Designing a nanobody against a DUF6299 domain-containing protein

Our target is a DUF6299 domain-containing protein: MSSRPALATAAGATLLLLAAGPAAPAEPYETVSVDPTGRVAADGAVTLSGTYRCTGGTGPVFVSSSVGQGSPTVKHGIGGTRAVCDGMDHRWENTGKPTPGHLKPGAARGEATLMELRPEGGLPLPRFHAAQQQDITLTEG

Our starting nanobody, numbered sequentially along the chain like the target: QVQLVESGGALVQPGGSLRLSCAASGFTIWNAAVRWYRQAPGKEREWVAGMIPSLSIISYEDSVKGRFTISRDDARNTVYLQMNSLKPEDTAVYYCNVYGRGEYWGQGTQVTVSS

Backbone model:
């Protein structure tokens, strides 16, 4: 599917021969989403979930997530889970336990990121494949 | 815009301790590699320690393992380097670095270890 306009002129009725090519099929877009509902348990554990799609890279890929309430600049990390980057849609679920007392049931802002770790000496370097921020609701459970 | 502000550098005797801080704004450290580098006079900048918070990855350069500890405070968007058992060889300007959607450096904080 390439973007190939093959427009003719002339002789009017001429066909557009070219249905030869629609726009080239895009490579599967890499994407990550956060479900609109997350959970906060009585012990303070938070679970976020969503969907993702990625294609392979040179290193392992992870879905990392975070959540915040109140100040837009404060975020709490909610874990990271190894992704399967085969070009197909998958679900992710991360559970983490941020600083006690900082998250409650109610409105929140979630974030998820597809992060590849590139091989390096010392600390592996991240490369981002996709990210989403989403207004969500934390429910008790 | 991203800003990184290091603090905590000081003059200290051998065997002493310091805690460096790197406060980040305009960027959430959870989704980045946060690294400490140092540069002694006349030497190249060298990596010291780093973390990727979202993956619970922490790593240290060999000469500081067991003496330095990297940690973070998500509510303050700040990373720390606790430096114990300091040696004269640790004398350097220490830089905070964030690697993520871009690479950013702080201005550095001077640590001097001398008897």
């Amino acid at each position: 599917m390439s973007s190939r306009p093959a427009l003719a002129t002339a002789a009017g009725a001429t066909l557009l021969l070219l249905a030869a090519g629609p726009a080239a099929p895009a490579e599967p877009y890499e994407t990550v989403s956060v479900d609109p509902t997350g959970r906060v348990a009585a012990d303070g554990a938070v679970t976020l979930s969503g969907t993702y799609r990625c294609t392979g890279g040179t290193g392992p890929v992870f879905v990392s997530s975070s959540v915040g309430q109140g100040s837009p600049t404060v975020k709490h990390g909610i874990g990271g889970t190894r992704a399967v980057c085969d070009g197909m849609d998958h679900r992710w679920e991360n559970t983490g336990k941020p600083t006690p007392g900082h998250l409650k049931p109610g409105a929140a802002r979630g974030e998820a990121t597809l992060m590849e770790l590139r091989p390096e000496g010392g600390l592996p370097l991240p490369r981002f494949h996709a990210a989403q921020q989403q207004d969500i609701t934390l429910t008790e459970g | 815009q991203v800003q990184l502000v290091e603090s905590g550098g000081a003059l200290v005797q051998p065997g002493g301790s310091l805690r460096l801080s790197c406060a980040a704004s305009g960027f959430t450290i959870w989704n980045a590699a946060v690294r400490w580098y140092r540069q002694a006079p006349g030497k190249e900048r060298e990596w010291v320690a780093g973390m990727i918070p979202s993956l619970s990855i922490i790593s240290y350069e060999d000469s500081v393992k067991g003496r330095f500890t990297i940690s973070r405070d998500d509510a303050r968007n700040t990373v720390y380097l606790q430096m114990n058992s300091l040696k004269p060889e640790d004398t350097a300007v220490y830089y905070c670095n964030v690697y993520g959607r871009g690479e950013y450096w702080g201005q550095g904080t001077q640590v001097t270890v001398s008897s």

Nobody has measured binding here; every structure and outcome is a computed prediction.

Design 1. We begin with S54A in the binder's CDR2, where the serine only grazes the target's S64, G79, G80 and M115. The predicted grip on the target tightens. Alanine grazes the same residues, while the binder's L55 gains contact with target G80 and its N31 loses a hydrogen bond to target E111. These changes don't clearly explain the gain. We carry A54 forward.

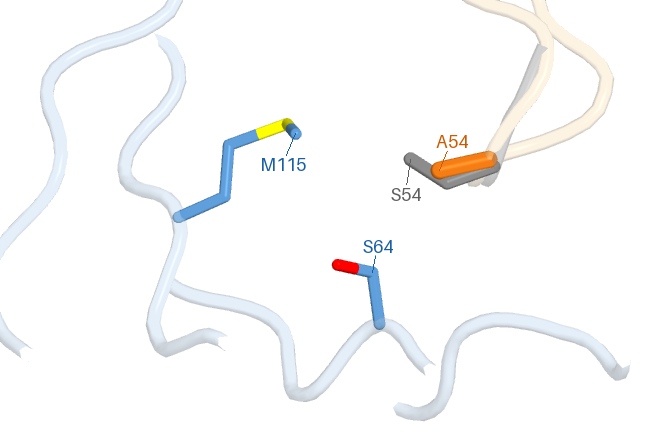
S54A near target S64 and M115, with the old side chain in gray, the new one in orange and target residues in blue. Here and below, any dashes link polar atoms that lie close in one sampled model; the text counts only contacts that most of the models share.

Design 2. Next is R35Y in CDR1, where the arginine rests against target L123. With this replacement, predicted affinity slips. Tyrosine keeps that contact and hydrogen-bonds to the backbone of target P124, but the binder shifts. Its N31 gains hydrogen bonds, yet N31, W47 and I52 lose packing on target F128, G122 and L123, respectively. Perhaps the rigid ring fits only at its neighbors' expense. We keep R35.

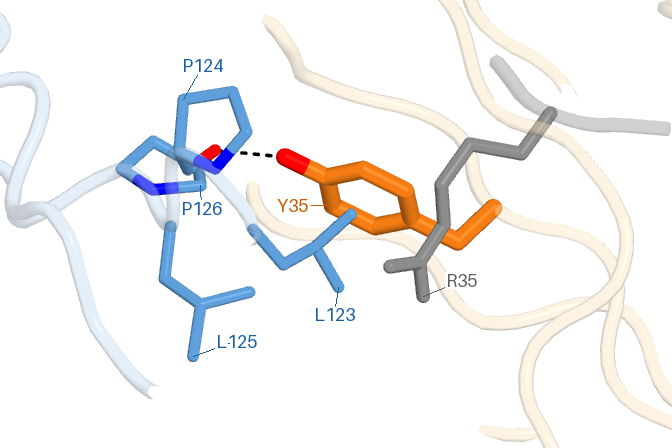
R35Y beside target L123, P124, L125 and P126.

Design 3. Also in CDR1, we try A33V. The alanine's methyl group sits against target P126. Built into the best design so far, this replacement sharply loosens predicted binding. No reliable bound arrangement emerges, so we have no new contacts to read. Valine's branched side chain may simply need more room than the proline leaves.

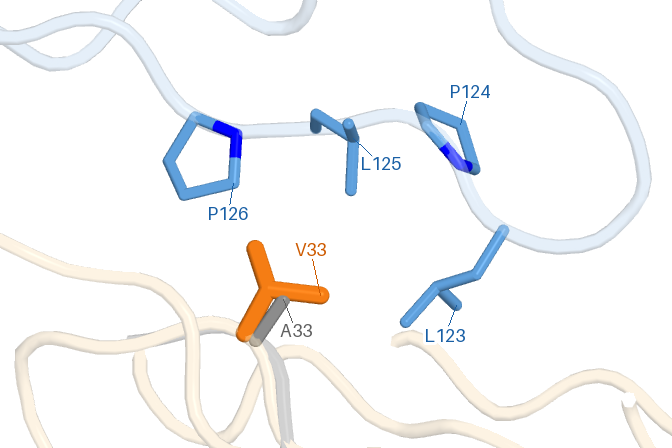
A33V laid onto the earlier design's pose, beside target L123 through P126.

Design 4. Now a pair, N31L/Y99S. The binder's N31 hydrogen-bonds to target S64 and touches M115 and F128. Its Y99, in CDR3, hydrogen-bonds to target R118 and lies against L125 and P126. In the prediction, the pair seems to hurt binding badly, and the binder's placement becomes uncertain. Leucine has no side-chain hydrogen bonds to offer and serine has little hydrophobic surface, but we can't divide the blame.

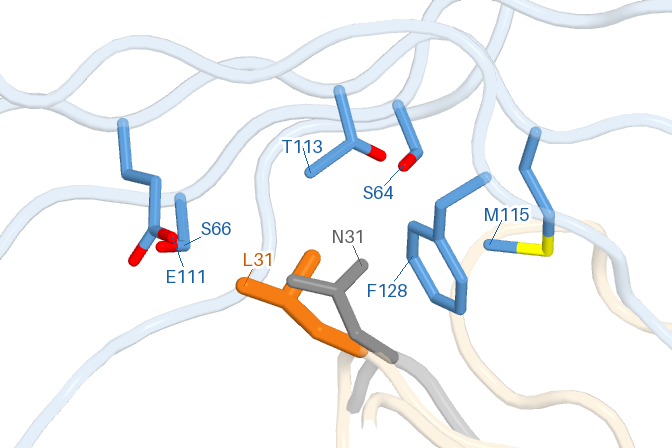
N31L among target S64, S66, E111, T113, M115 and F128.

Design 5. Back in CDR2, we make A54K, replacing an alanine in light contact with target S64, G79, G80 and M115. The takeaway is that predicted binding deteriorates severely. There is no trustworthy complex to inspect. A long, charged lysine probably can't be accommodated so close to the target's strands.

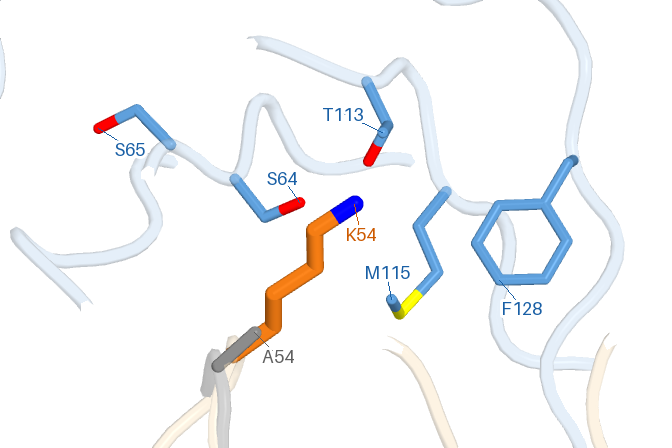
A54K laid onto the earlier design's pose, near target S64, S65, T113, M115 and F128.

Design 6. With A33G, we remove the binder's methyl group that meets target P126. This variant is predicted to bind far less tightly than the best design so far, and it finds no convincing position on the target. Glycine may leave a gap and make CDR1 more flexible. Taken with valine, this suggests that alanine is a close fit.

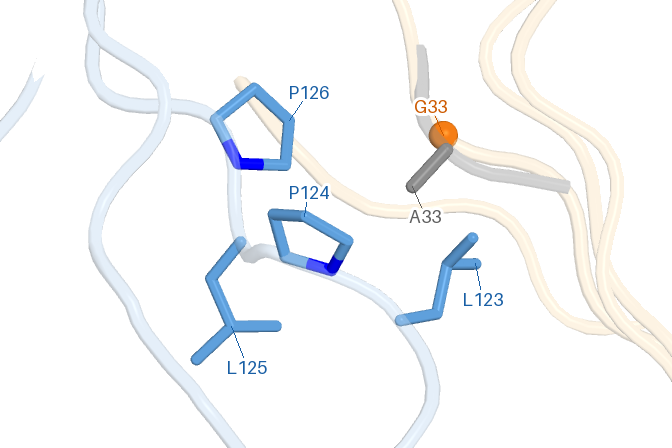
A33G beside target L123 through P126.

Design 7. Take S59F in CDR2, where the serine just brushes target G122 and L123. The modelled grip neither tightens nor loosens. Phenylalanine settles against target L123 and P124, but the binder's R35 and I52 lose L123, and its W47 loses G122. It looks as though we have traded one set of contacts for another, and we keep S59.

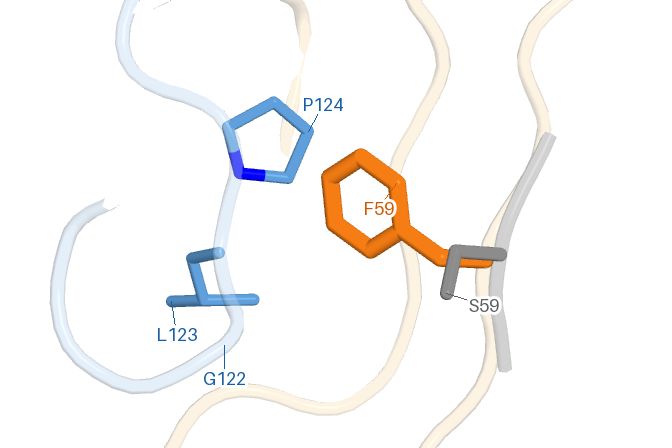
S59F beside target G122, L123 and P124.

Design 8. Here is Y99G, replacing the CDR3 tyrosine that hydrogen-bonds to target R118 and covers L125 and P126. Where this replacement is made, computed affinity falls. Glycine retains only a faint contact with P126. The cost could come from the hydrogen bond, the hydrophobic packing or a more flexible loop.

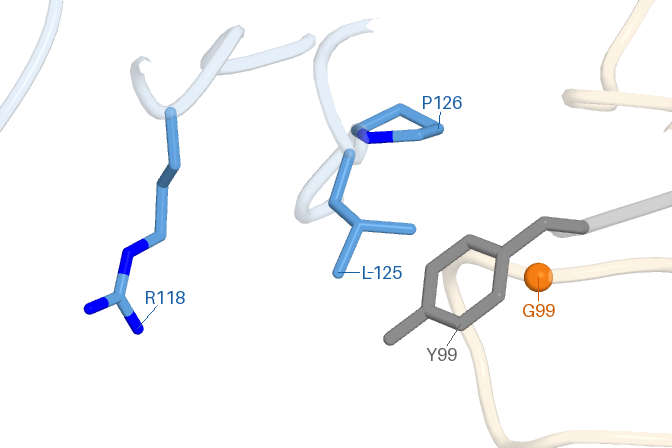
Y99G near target R118, L125 and P126.

Design 9. Y99V replaces the same tyrosine, with its bond to target R118 and its packing on L125 and P126. Introduced into the best design so far, it preserves predicted binding. Valine still meets L125 and P126 but makes no bond to R118. So that bond appears dispensable, and nonpolar contact is probably what glycine lacked. With no clear gain, we keep Y99.

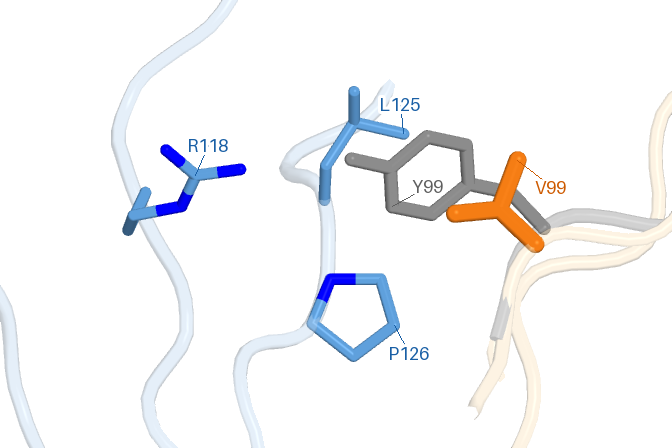
Y99V near target R118, L125 and P126.

Design 10. Consider N31G/G100N. The binder's N31 bonds to target S64 and lies against M115 and F128, while its G100, in CDR3, hardly reaches F128. Together they seem very damaging to predicted binding, leaving no dependable picture of the complex. Both designs that remove N31 fare badly, which hints that it matters, but each carries a second replacement that could be responsible.

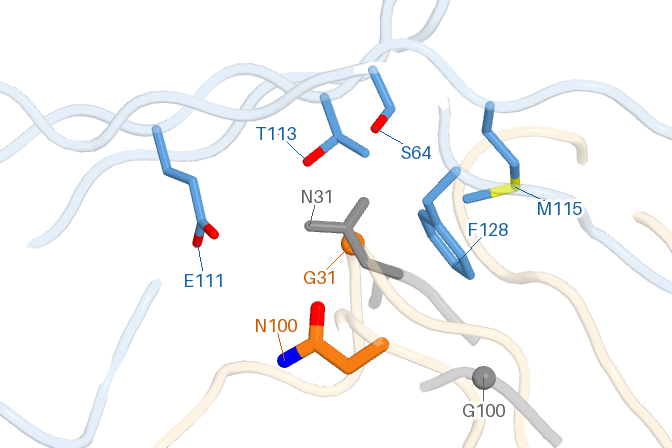
N31G/G100N near target S64, E111, T113, M115 and F128.

Design 11. In CDR3 we make G100L/R101H. The glycine skims target F128, and the arginine leans on it. The upshot is that predicted binding holds steady. Leucine now packs against F128, while histidine scarcely reaches it. One position may be taking over from the other, and we carry neither replacement forward.

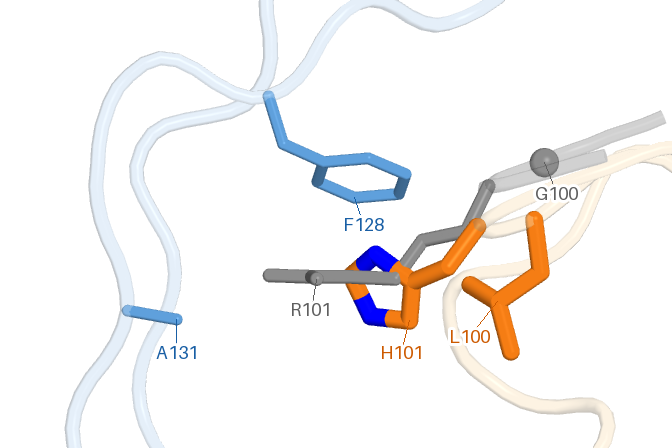
G100L/R101H near target F128 and A131.

Design 12. Now G50W/Y99H. The binder's G50, in CDR2, is only marginally in touch with target L123, and its Y99 contacts target R118, L125 and P126. This variant is expected to bind more tightly than the best design so far. Tryptophan lies against target P124, and histidine keeps only L125. The binder's R35 trades its L123 contact for a hydrogen bond to the P124 backbone, while its W47 loses G122 and its I52 loses L123. An aromatic ring against proline is favorable chemistry, but this design alone can't assign the credit. We carry both forward.

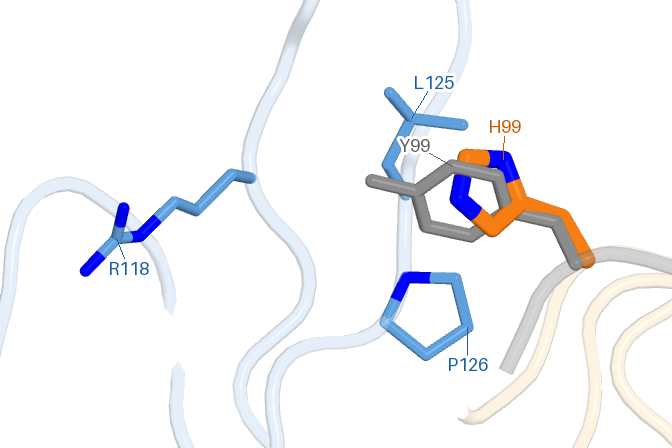
Y99H near target R118, L125 and P126.

Design 13. W50G takes away the tryptophan lying against target P124 and leaves the binder's H99 in place. The predicted grip loosens. Glycine just grazes target L123. Some earlier contacts return, but the binder's R35 and D74 lose hydrogen bonds to the backbones of target P124 and G77. This isolates a contribution from W50, which may both cover the proline and help seat the binder. It stays.

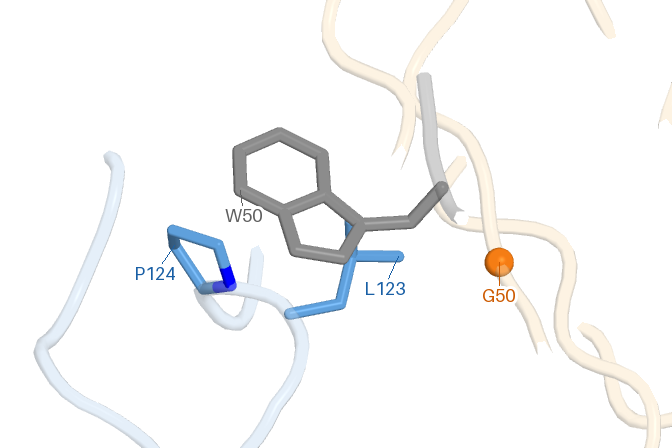
W50G beside target L123 and P124.

Design 14. We turn to R101Y, where the CDR3 arginine rests on target F128. With this replacement, modelled affinity is preserved. Tyrosine rests on F128 too, and the binder's W50 picks up target L123. Apparently the positive charge isn't needed here, and an aromatic ring offers no clear advantage. We keep R101.

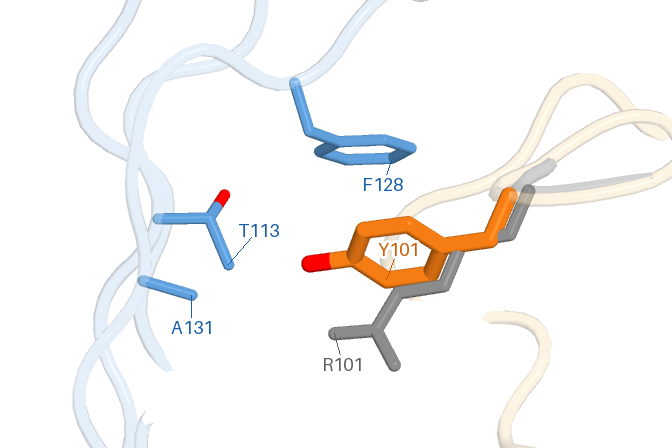
R101Y near target T113, F128 and A131.

Design 15. Next, I52D in CDR2, where the isoleucine nestles against target M115 and L117. Placed in the best design so far, this replacement greatly loosens predicted binding, and no credible docked structure results. Aspartate would bring a charge against two hydrophobic side chains, likely giving up water with no partner to compensate.

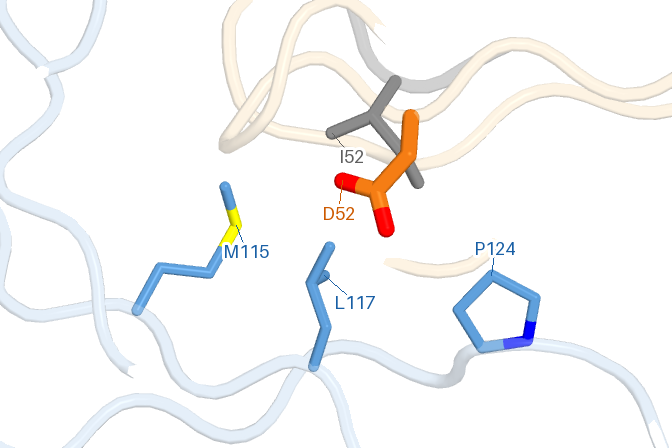
I52D laid onto the earlier design's pose, near target M115, L117 and P124.

Design 16. Nearby we try L55R. This CDR2 leucine touches target F62, G80, M115 and L117. The replacement seems to hurt predicted binding severely, and where the binder would sit is left unresolved. Arginine is longer and charged, probably a poor match for this nonpolar patch. Neither of the charges we have brought to the patch is tolerated.

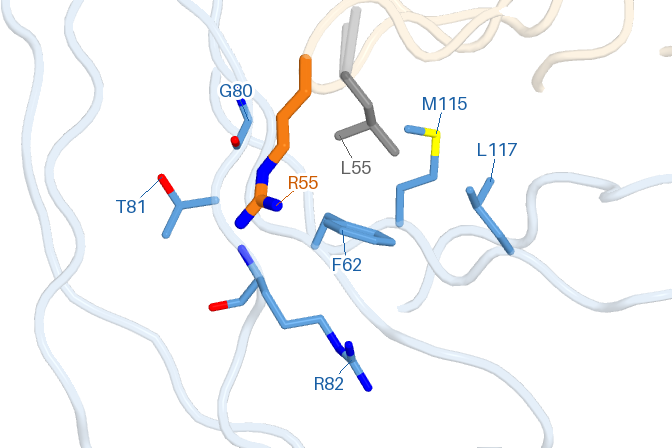
L55R laid onto the earlier design's pose, near target F62, G80, T81, R82, M115 and L117.

Design 17. A54S restores the starting serine in CDR2. In the current complex, the alanine's backbone hydrogen-bonds to the backbone of target G80. Our takeaway is that predicted binding improves. Serine only brushes target S64, G79, G80 and M115, and the binder's W50 adds contact with L123. That contact also appeared with R101Y without a gain, so it is no clear explanation. The opposite replacement helped in design 1, so the preference may depend on the rest of the binder. We carry S54 forward.

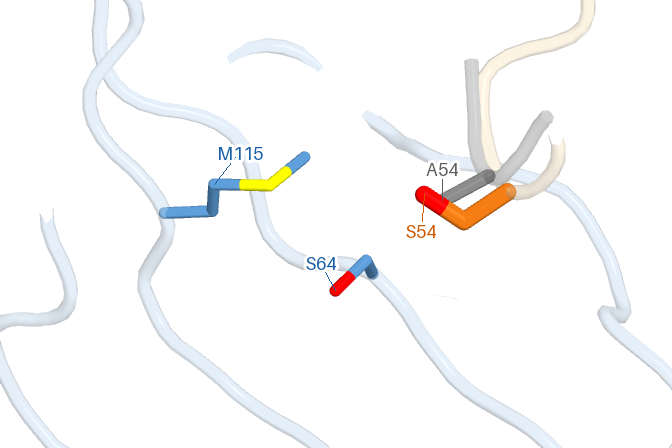
A54S near target S64 and M115.

Design 18. We make W50G again, now alongside S54, removing a tryptophan that spans target L123 and P124. This variant is predicted to bind much less tightly than the best design so far. Glycine hardly reaches L123. The binder's R35 gains contacts with that leucine, but over in CDR1 its W30 loses packing on target S64, S65 and S66, despite a new hydrogen bond to the S65 backbone. Again, W50 seems to influence how the whole binder sits, and we keep it.

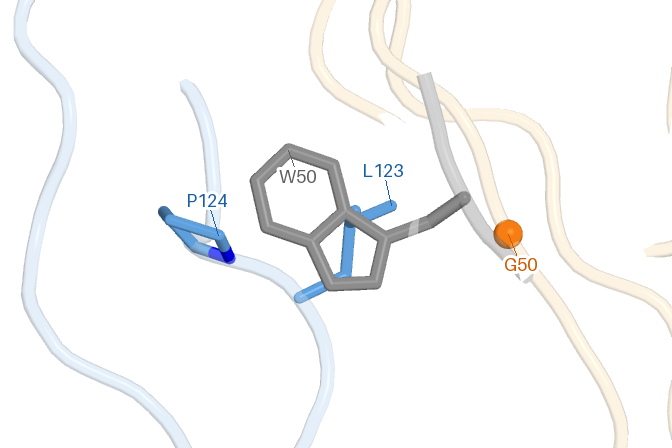
W50G in the S54 background, beside target L123 and P124.

The best overall is design 17, which differs from the start only by G50W/Y99H. It is predicted to bind far better, with a confidently modelled interface: QVQLVESGGALVQPGGSLRLSCAASGFTIWNAAVRWYRQAPGKEREWVAWMIPSLSIISYEDSVKGRFTISRDDARNTVYLQMNSLKPEDTAVYYCNVHGRGEYWGQGTQVTVSS

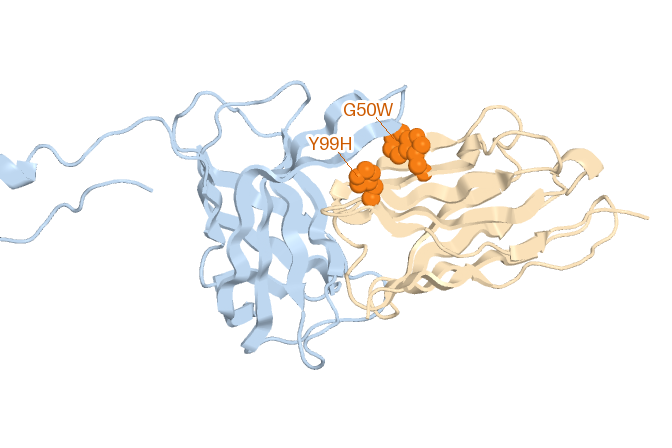
The whole final complex, with the target in pale blue, the binder in pale orange and the side chains that differ from the start as orange spheres.

So what does this target want? Along its stretch from L123 to P126, the predictions favor close, largely nonpolar contact. The binder supplies tryptophan at 50 over L123 and P124, framework W47 against L123, and alanine at 33 against P126. Arginine at 35, favored over tyrosine, bonds to the P124 backbone. Binder position 99 needs a side chain that reaches target L125, as tyrosine, valine and histidine all do, though histidine's own benefit is never isolated.

Against the target's F62, M115 and L117, the predictions favor hydrophobic I52 and L55, with a small serine or alanine at binder position 54. In the final model, the binder's N31 hydrogen-bonds to target S64 and T113, its W30 lies across S64 to S66, and its framework D73 and D74 meet target P100, H76, G77 and T99. These look worth keeping, although none is tested on its own. Binder positions 59, 100 and 101 appear more forgiving.

What the predictions warn against is charge at binder positions 52, 54 and 55, either valine or glycine at 33, and stripping 50 or 99 down to glycine.